The binder, an antibody Fv, covers a surface of the outer membrane protein assembly factor BamE from Psychrobacter arcticus where a loop between two helices lies beside a set of strands.

Target sequence: SVYKIDLPQGTPITQTQAQKLQVGMNQNQVLYILGSPAIRDTLEPNRWDYIYDYQAGTEARRKGIADVKNASQHLKVYFDNNGIVTGIQGLESLPK

Starting Fv: VH: QITLKESGPTLVKPTQTLTLTCTVSGFSLTDYAVHWIRQPPGKALEWLGVIVGFDYKRYNAAFMSRLTITKDNSKNQVVLTMNNMDPVDTATYYCARSSRRSNYLEYWGQGTLVTVSS VL: DIQMTQSPSSLSASVGDRVTITCKASQDIDNFLAWYQQKPGKAPKLLIYDADTRATGVPDRFSGSGYGTDFTFTISSLQPEDIATYFCQQYFELPLTFGQGTKLEIK

Backbone model:
Amino acid sequence: SVYKIDLPQGTPITQTQAQKLQVGMNQNQVLYILGSPAIRDTLEPNRWDYIYDYQAGTEARRKGIADVKNASQHLKVYFDNNGIVTGIQGLESLPK
Amino acid sequence: QITLKESGPTLVKPTQTLTLTCTVSGFSLTDYAVHWIRQPPGKALEWLGVIVGFDYKRYNAAFMSRLTITKDNSKNQVVLTMNNMDPVDTATYYCARSSRRSNYLEYWGQGTLVTVSS
Amino acid sequence: DIQMTQSPSSLSASVGDRVTITCKASQDIDNFLAWYQQKPGKAPKLLIYDADTRATGVPDRFSGSGYGTDFTFTISSLQPEDIATYFCQQYFELPLTFGQGTKLEIK
């Protein structure tokens, strides 16, 4: 699930924030560190996605702003069936 | 320097309880997960369970009824207890530390062979 | 549980050869796959994690690739010290599961 946004919304999660995550944390601990994810895909009940995709929308493309190819920021936090973190991917895509 | 070392008995009789201790150095048990894995002679590795943080534990369902993993953070020790041992449980037992954010196993102990026989 | 199927079970190659081992997961595991080397009588050693990232200190001749269900491990130029059993491991979910291993010998 990827949202396209003409302009960035809110402050994206940083690498420093994500580095506080670890295997074994529960969902409340993740919420405390990162806040709520913008979306929870019902087809992926054990994964939270923190997405900040800056995509040139209709207005940005009309004004000649190119797609932000390296601005796609996508942190995935995977949980087991009991809501405990089992893996984290995409930390490198986040701003420092 | 990060190290893990398994210690405990090398011979156990059928029906007895196995207790193995993993002593760790160079990292905190509050920050990293420690897993137990075994390898029967000439066979594939089998994951037994994991302990991490304050109270997170998970066990392989195949062993769950007779397996307990505990730890003492102040002693840098993780303890595996496996009840009702059987000759098929003969294996080299390893403890290993996973990475902070995923369950690939970065550091392994040397392993200890446990033989279960009459 | 996620089943990991490795191929071949054994292989024999000459020093300098390119060696390829494959690992197939029974379901999509993204890139949550590691490769290990285990020499006789020794503990496994991590070589590759996240499918394609070499662990610290691992020589350049070792590499990995793949995503989803199909993964490949390659030794670009086999050295005498590479005699070992190699196996993959998924860590997408618990229980962690391992391939049965590929025994590599030098002819």

All structures and binding effects are computed, not measured. Numbering runs sequentially along each chain rather than following an antibody scheme. Binder residues are marked heavy or light, and unmarked residues belong to BamE. Each design is compared with the baseline, the best design up to that point.

Under heavy R101F and N103A in CDR-H3, with light N31W in CDR-L1, predicted affinity falls sharply. In the baseline, heavy R101 lies against Q19, I88 and L91 and hydrogen-bonds to the target backbone, while light N31 bonds to Q89. The variant cannot be placed reliably, so contacts do not identify the cause. It is discarded.

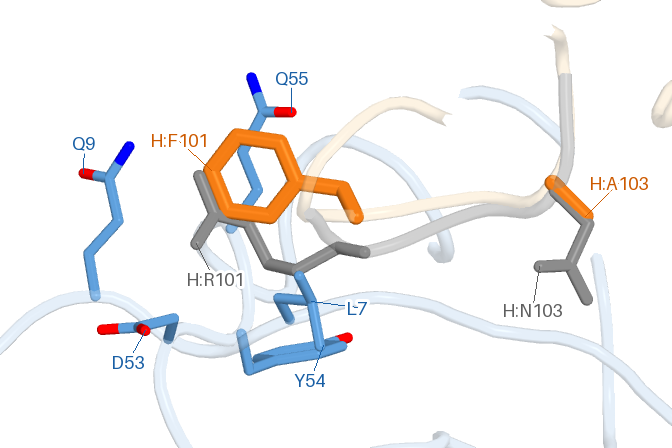
Heavy R101F and N103A, with the old binder overlaid on the new pose, showing old side chains in gray, new ones in orange, and target L7, Q9, D53, Y54 and Q55 in blue. These views use one predicted model apiece and draw its polar contacts as dashes; only those that persist from model to model count as bonds in the text.

Heavy R58K in CDR-H2 is predicted to be neutral for binding. The arginine's salt bridge to D80 disappears and the lysine only grazes N82. New hydrogen bonds from heavy R100 to the Q19 backbone and from the light F92 backbone to T86 may compensate. The baseline stands.

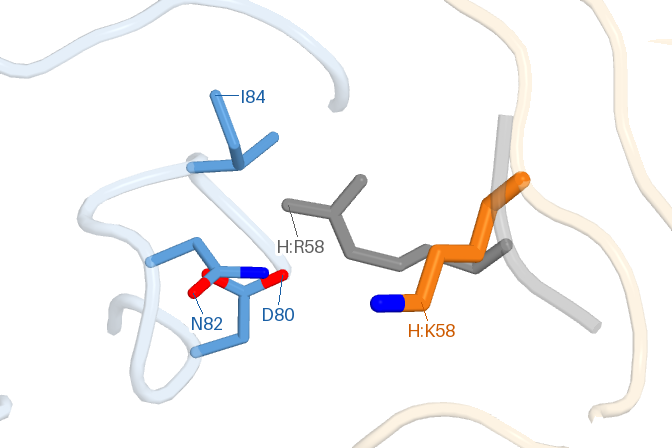
Heavy R58K beside D80, N82 and I84.

With heavy S102F in CDR-H3 and light F32D in CDR-L1, the modelled interface is likely far worse than the baseline's, and no dependable pose emerges. A ring may not fit where the small serine skims V23 and T86 to I88. Aspartate also removes an aromatic surface that rests on Y78, G87 and Q89. Either could be responsible, and neither is kept.

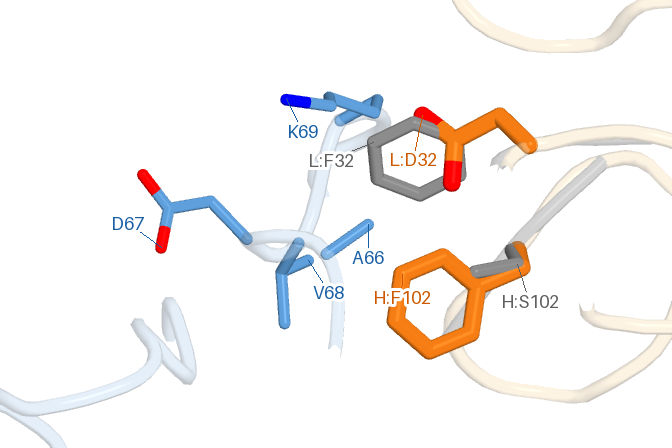
Heavy S102F and light F32D near A66, D67, V68 and K69, with the old binder overlaid on the new pose.

Under heavy S102N alone, predicted affinity rises sharply. Where serine makes only marginal contact, asparagine hydrogen-bonds to the I88 backbone. Its longer, polar side chain probably suits the exposed edge of this strand, outweighing a lost bond between heavy R100 and Q22. This design becomes the baseline.

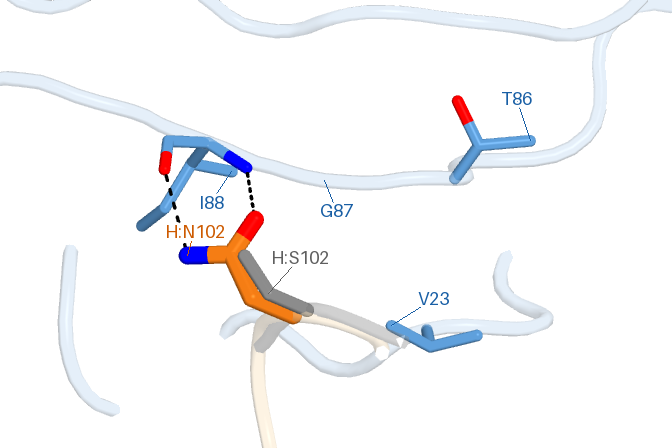
Heavy S102N beside V23, T86, G87 and I88.

Heavy Y56V in CDR-H2 with light F92V in CDR-L3 is predicted to be slightly destabilizing for binding. The heavy-chain valine loses tyrosine's hydrogen bond to D80 and most of its packing against G24 and I84. Light V92 still meets Y78 and adds a backbone bond to T86, which suggests the cost lies in the heavy chain. The pair is dropped.

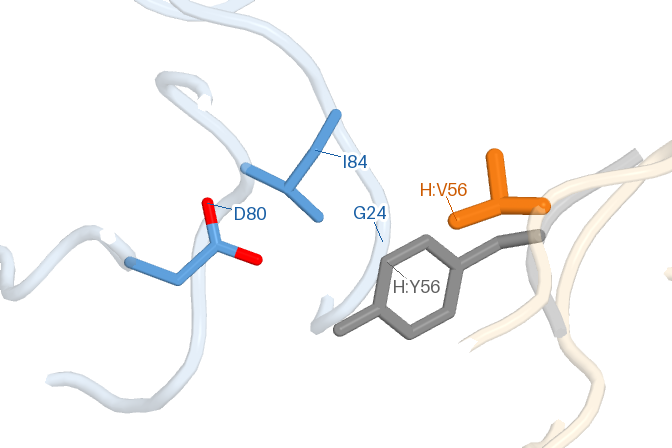
Heavy Y56V beside G24, D80 and I84.

For heavy V52T in CDR-H2 with heavy R100K in CDR-H3, the computed interface is likely better than the baseline's. Threonine settles against V23 and G24, which valine hardly reaches, and lysine preserves arginine's packing on Q22 and main-chain bond to V23. Nearby, heavy F54 gains contact with Q22, M25 and Q29, although heavy Y56 leaves G24. A closer fit around the target loop may explain the gain, and both mutations are carried forward.

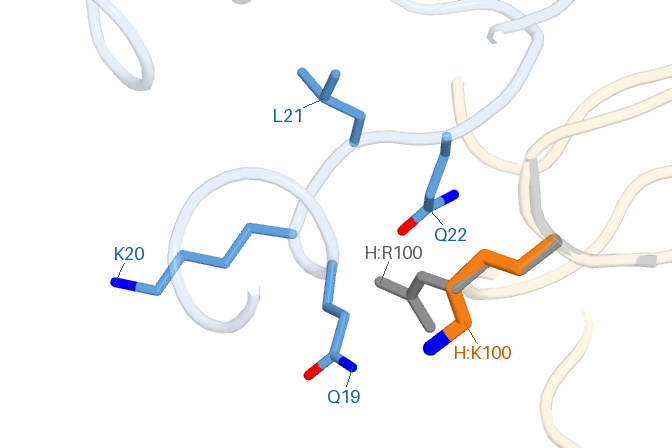
Heavy R100K beside Q19, K20, L21 and Q22.

Under heavy R101S and N103L, predicted affinity goes down. Serine retains the contacts with I88 but cannot cover Q19, L21 and L91 as the long arginine does. Leucine trades a hydrogen bond to the T86 backbone for packing on V23 and T86. Bonds from heavy Y56 to D80 and N82 and from light N31 to Q89 also vanish, so the cost may be spread out. Neither mutation is adopted.

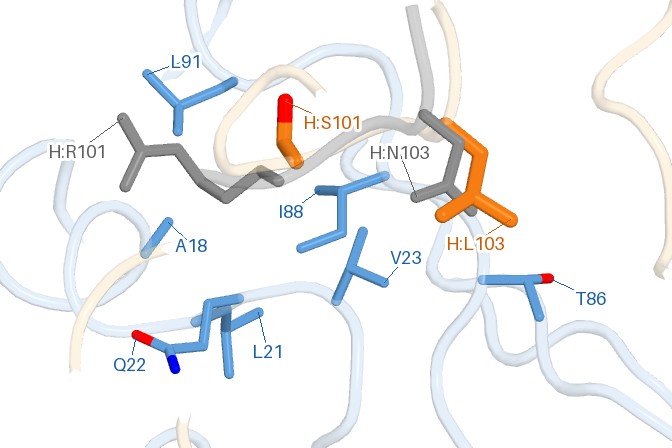
Heavy R101S and N103L among L21, V23, T86, I88 and L91.

Heavy D31Q in CDR-H1 is computed to be neutral for binding. Both residues bond to Q22 through their own backbone, which probably makes the side chain secondary. Aspartate stays.

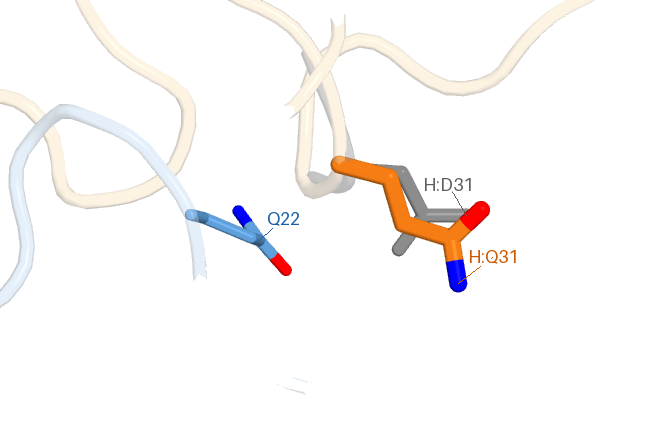
Heavy D31Q beside Q22.

With heavy R58K, R101T and N103L, the modelled interface is likely on a par with the baseline's. The D80 salt bridge is lost, and leucine again rests on V23 and T86. Threonine holds L21 and I88 but releases Q19 and L91, while heavy K100 picks up a bond to the Q19 backbone, perhaps offsetting the loss. The baseline is unchanged.

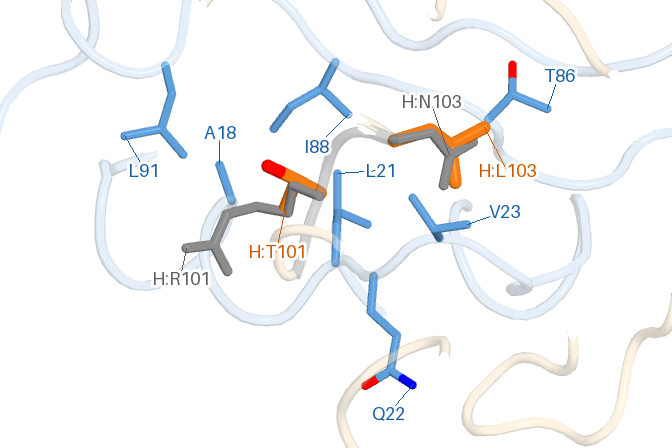
Heavy R101T and N103L among L21, V23, T86, I88 and L91.

Under heavy T52S, predicted affinity holds steady. Without threonine's methyl group, contact with V23 and G24 becomes marginal, and heavy Y56 loses its bond to N82. These contacts appear to matter little here. Threonine is retained.

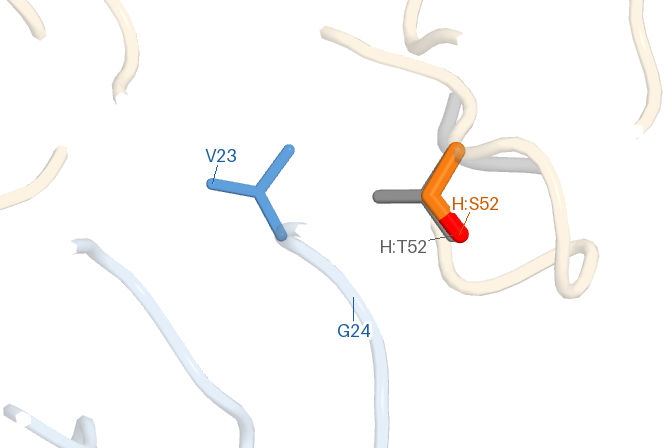
Heavy T52S beside V23 and G24.

The combination of heavy R58K, heavy N103L and light F32M is predicted to be slightly stabilizing for binding. Lysine gives up the D80 salt bridge, while heavy Y56 gains packing on that aspartate. Leucine replaces a polar bond with nonpolar contact against V23 and T86. Flexible methionine covers Y78 and Q89 as phenylalanine does, and heavy N102 gains a bond to Q89. The gains seem to narrowly outweigh the losses, and all three mutations enter the baseline.

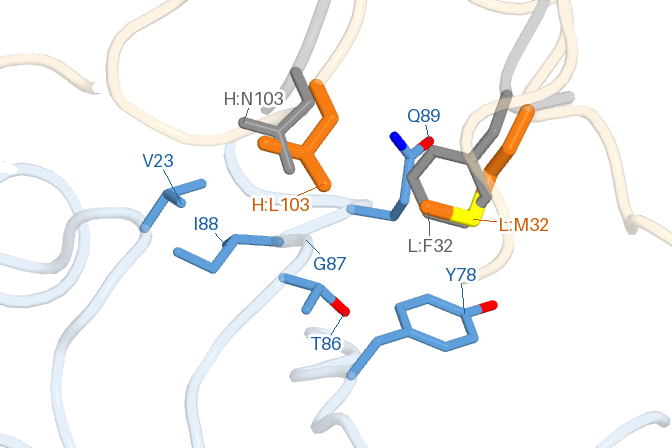
Light F32M and heavy N103L among V23, Y78, T86 and Q89.

For heavy R101T with light D30E in CDR-L1 and light A55D in CDR-L2, the computed interface likely matches the baseline's. Threonine keeps I88 and L91 but loses Q19 and L21. The longer glutamate maintains the bond to Y78 and forms salt bridges with R47 and K76, possibly balancing that loss. Light position 55 makes no lasting contact in either form. None of the mutations is kept.

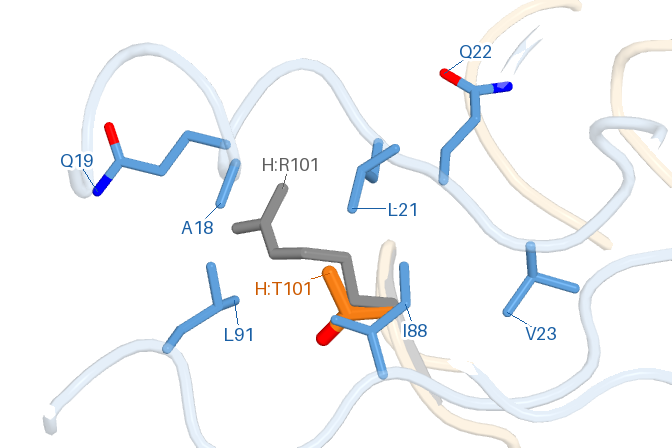
Heavy R101T among Q19, L21, I88 and L91.

Under heavy R101Y, light D30E and light M32I, expected affinity is about the same. Tyrosine reproduces most of arginine's contacts, apart from the L21 hydrogen bond, and isoleucine still covers Y78 and Q89. Glutamate again pairs with R47 and K76 without a net benefit, perhaps because heavy F54 withdraws from G24 and Q29. The baseline holds.

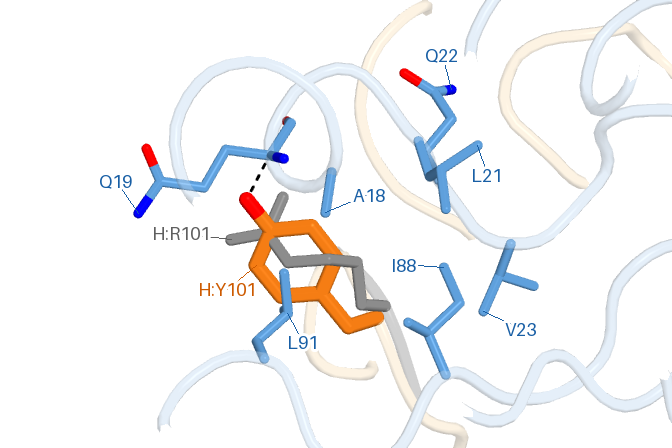
Heavy R101Y among Q19, L21, I88 and L91.

Heavy F54N in CDR-H2 with heavy K100Y is modelled as neutral for binding. Asparagine surrenders the ring's contacts with Q22, M25 and Q29 but bonds to the G24 backbone, which may be an even exchange. Tyrosine, like lysine, leans on Q22 and pairs its main chain with V23. The pair is not carried forward.

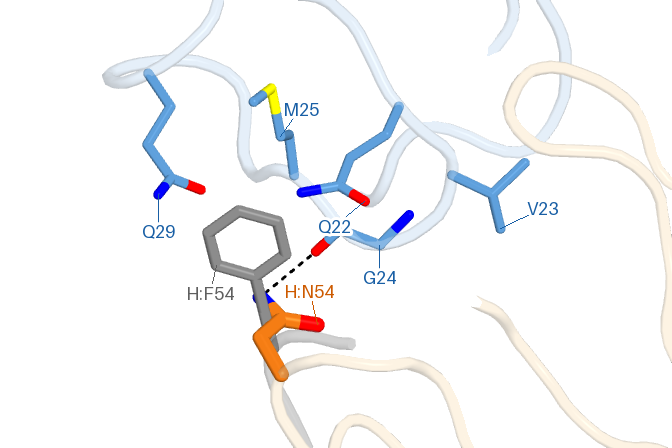
Heavy F54N beside Q22, G24, M25 and Q29.

With heavy K100R and R101I, the predicted interface is likely worse than the baseline's. The new arginine adds a bond to Q22, but isoleucine retains only I88, abandoning Q19, L21 and L91. The reduced coverage resembles that of serine at this position and is a plausible cause, though it is not isolated. The design is set aside.

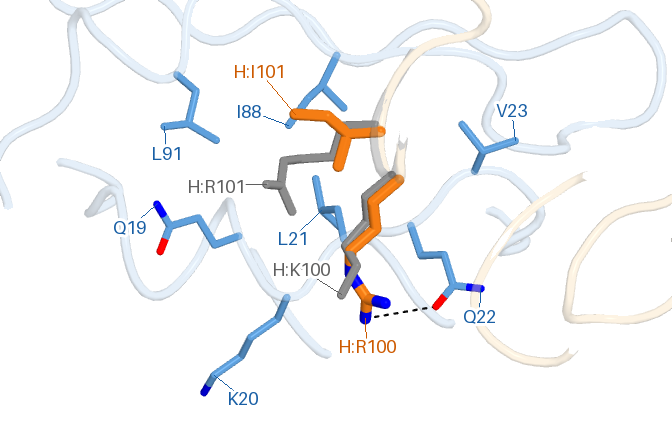
Heavy K100R and R101I among Q19, L21, Q22, I88 and L91.

The best design overall carries heavy V52T, R58K, R100K, S102N and N103L with light F32M. It has a confidently modelled interface and is predicted to bind far better than the starting Fv.

Final Fv: VH: QITLKESGPTLVKPTQTLTLTCTVSGFSLTDYAVHWIRQPPGKALEWLGVITGFDYKKYNAAFMSRLTITKDNSKNQVVLTMNNMDPVDTATYYCARSSKRNLYLEYWGQGTLVTVSS VL: DIQMTQSPSSLSASVGDRVTITCKASQDIDNMLAWYQQKPGKAPKLLIYDADTRATGVPDRFSGSGYGTDFTFTISSLQPEDIATYFCQQYFELPLTFGQGTKLEIK

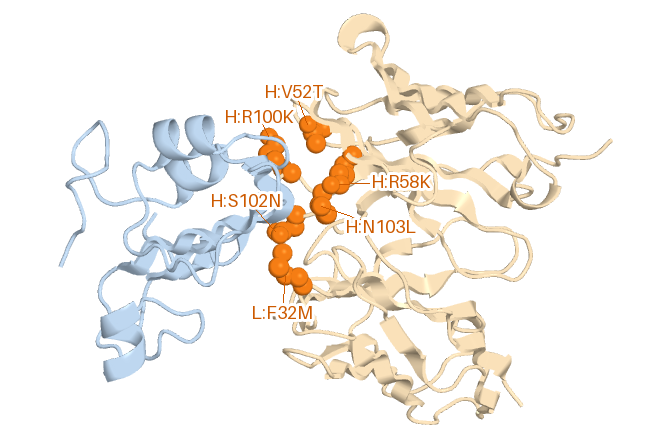
The final complex, with BamE in pale blue, the Fv in pale orange, and side chains that differ from the start as orange spheres.

The predictions favor a CDR-H3 that spans the target's loop and strand edge, with main-chain bonds from heavy 100 to V23 and from heavy 101 to I88. The clearest preference is for asparagine at heavy 102, bonding to the I88 backbone, the only gain traced to a single mutation. Heavy 101 covers Q19, L21, I88 and L91 most fully as arginine or tyrosine, although threonine is tolerated alongside other changes. Heavy 100 accepts lysine or tyrosine against Q22, and heavy 103 accepts leucine against V23 and T86.

Around this core, the favored designs have a small hydroxyl-bearing residue at heavy 52, tyrosine at heavy 56 facing D80 and I84, and a hydrophobic residue at light 32 over Y78 and Q89. The salt bridge to D80 appears dispensable, and those to R47 and K76 bring no evident net gain. The changes to avoid, each seen only in combination, are serine or isoleucine at heavy 101, valine at heavy 56, and above all the sets that introduce heavy F101 with heavy A103 and light W31, or heavy F102 with light D32.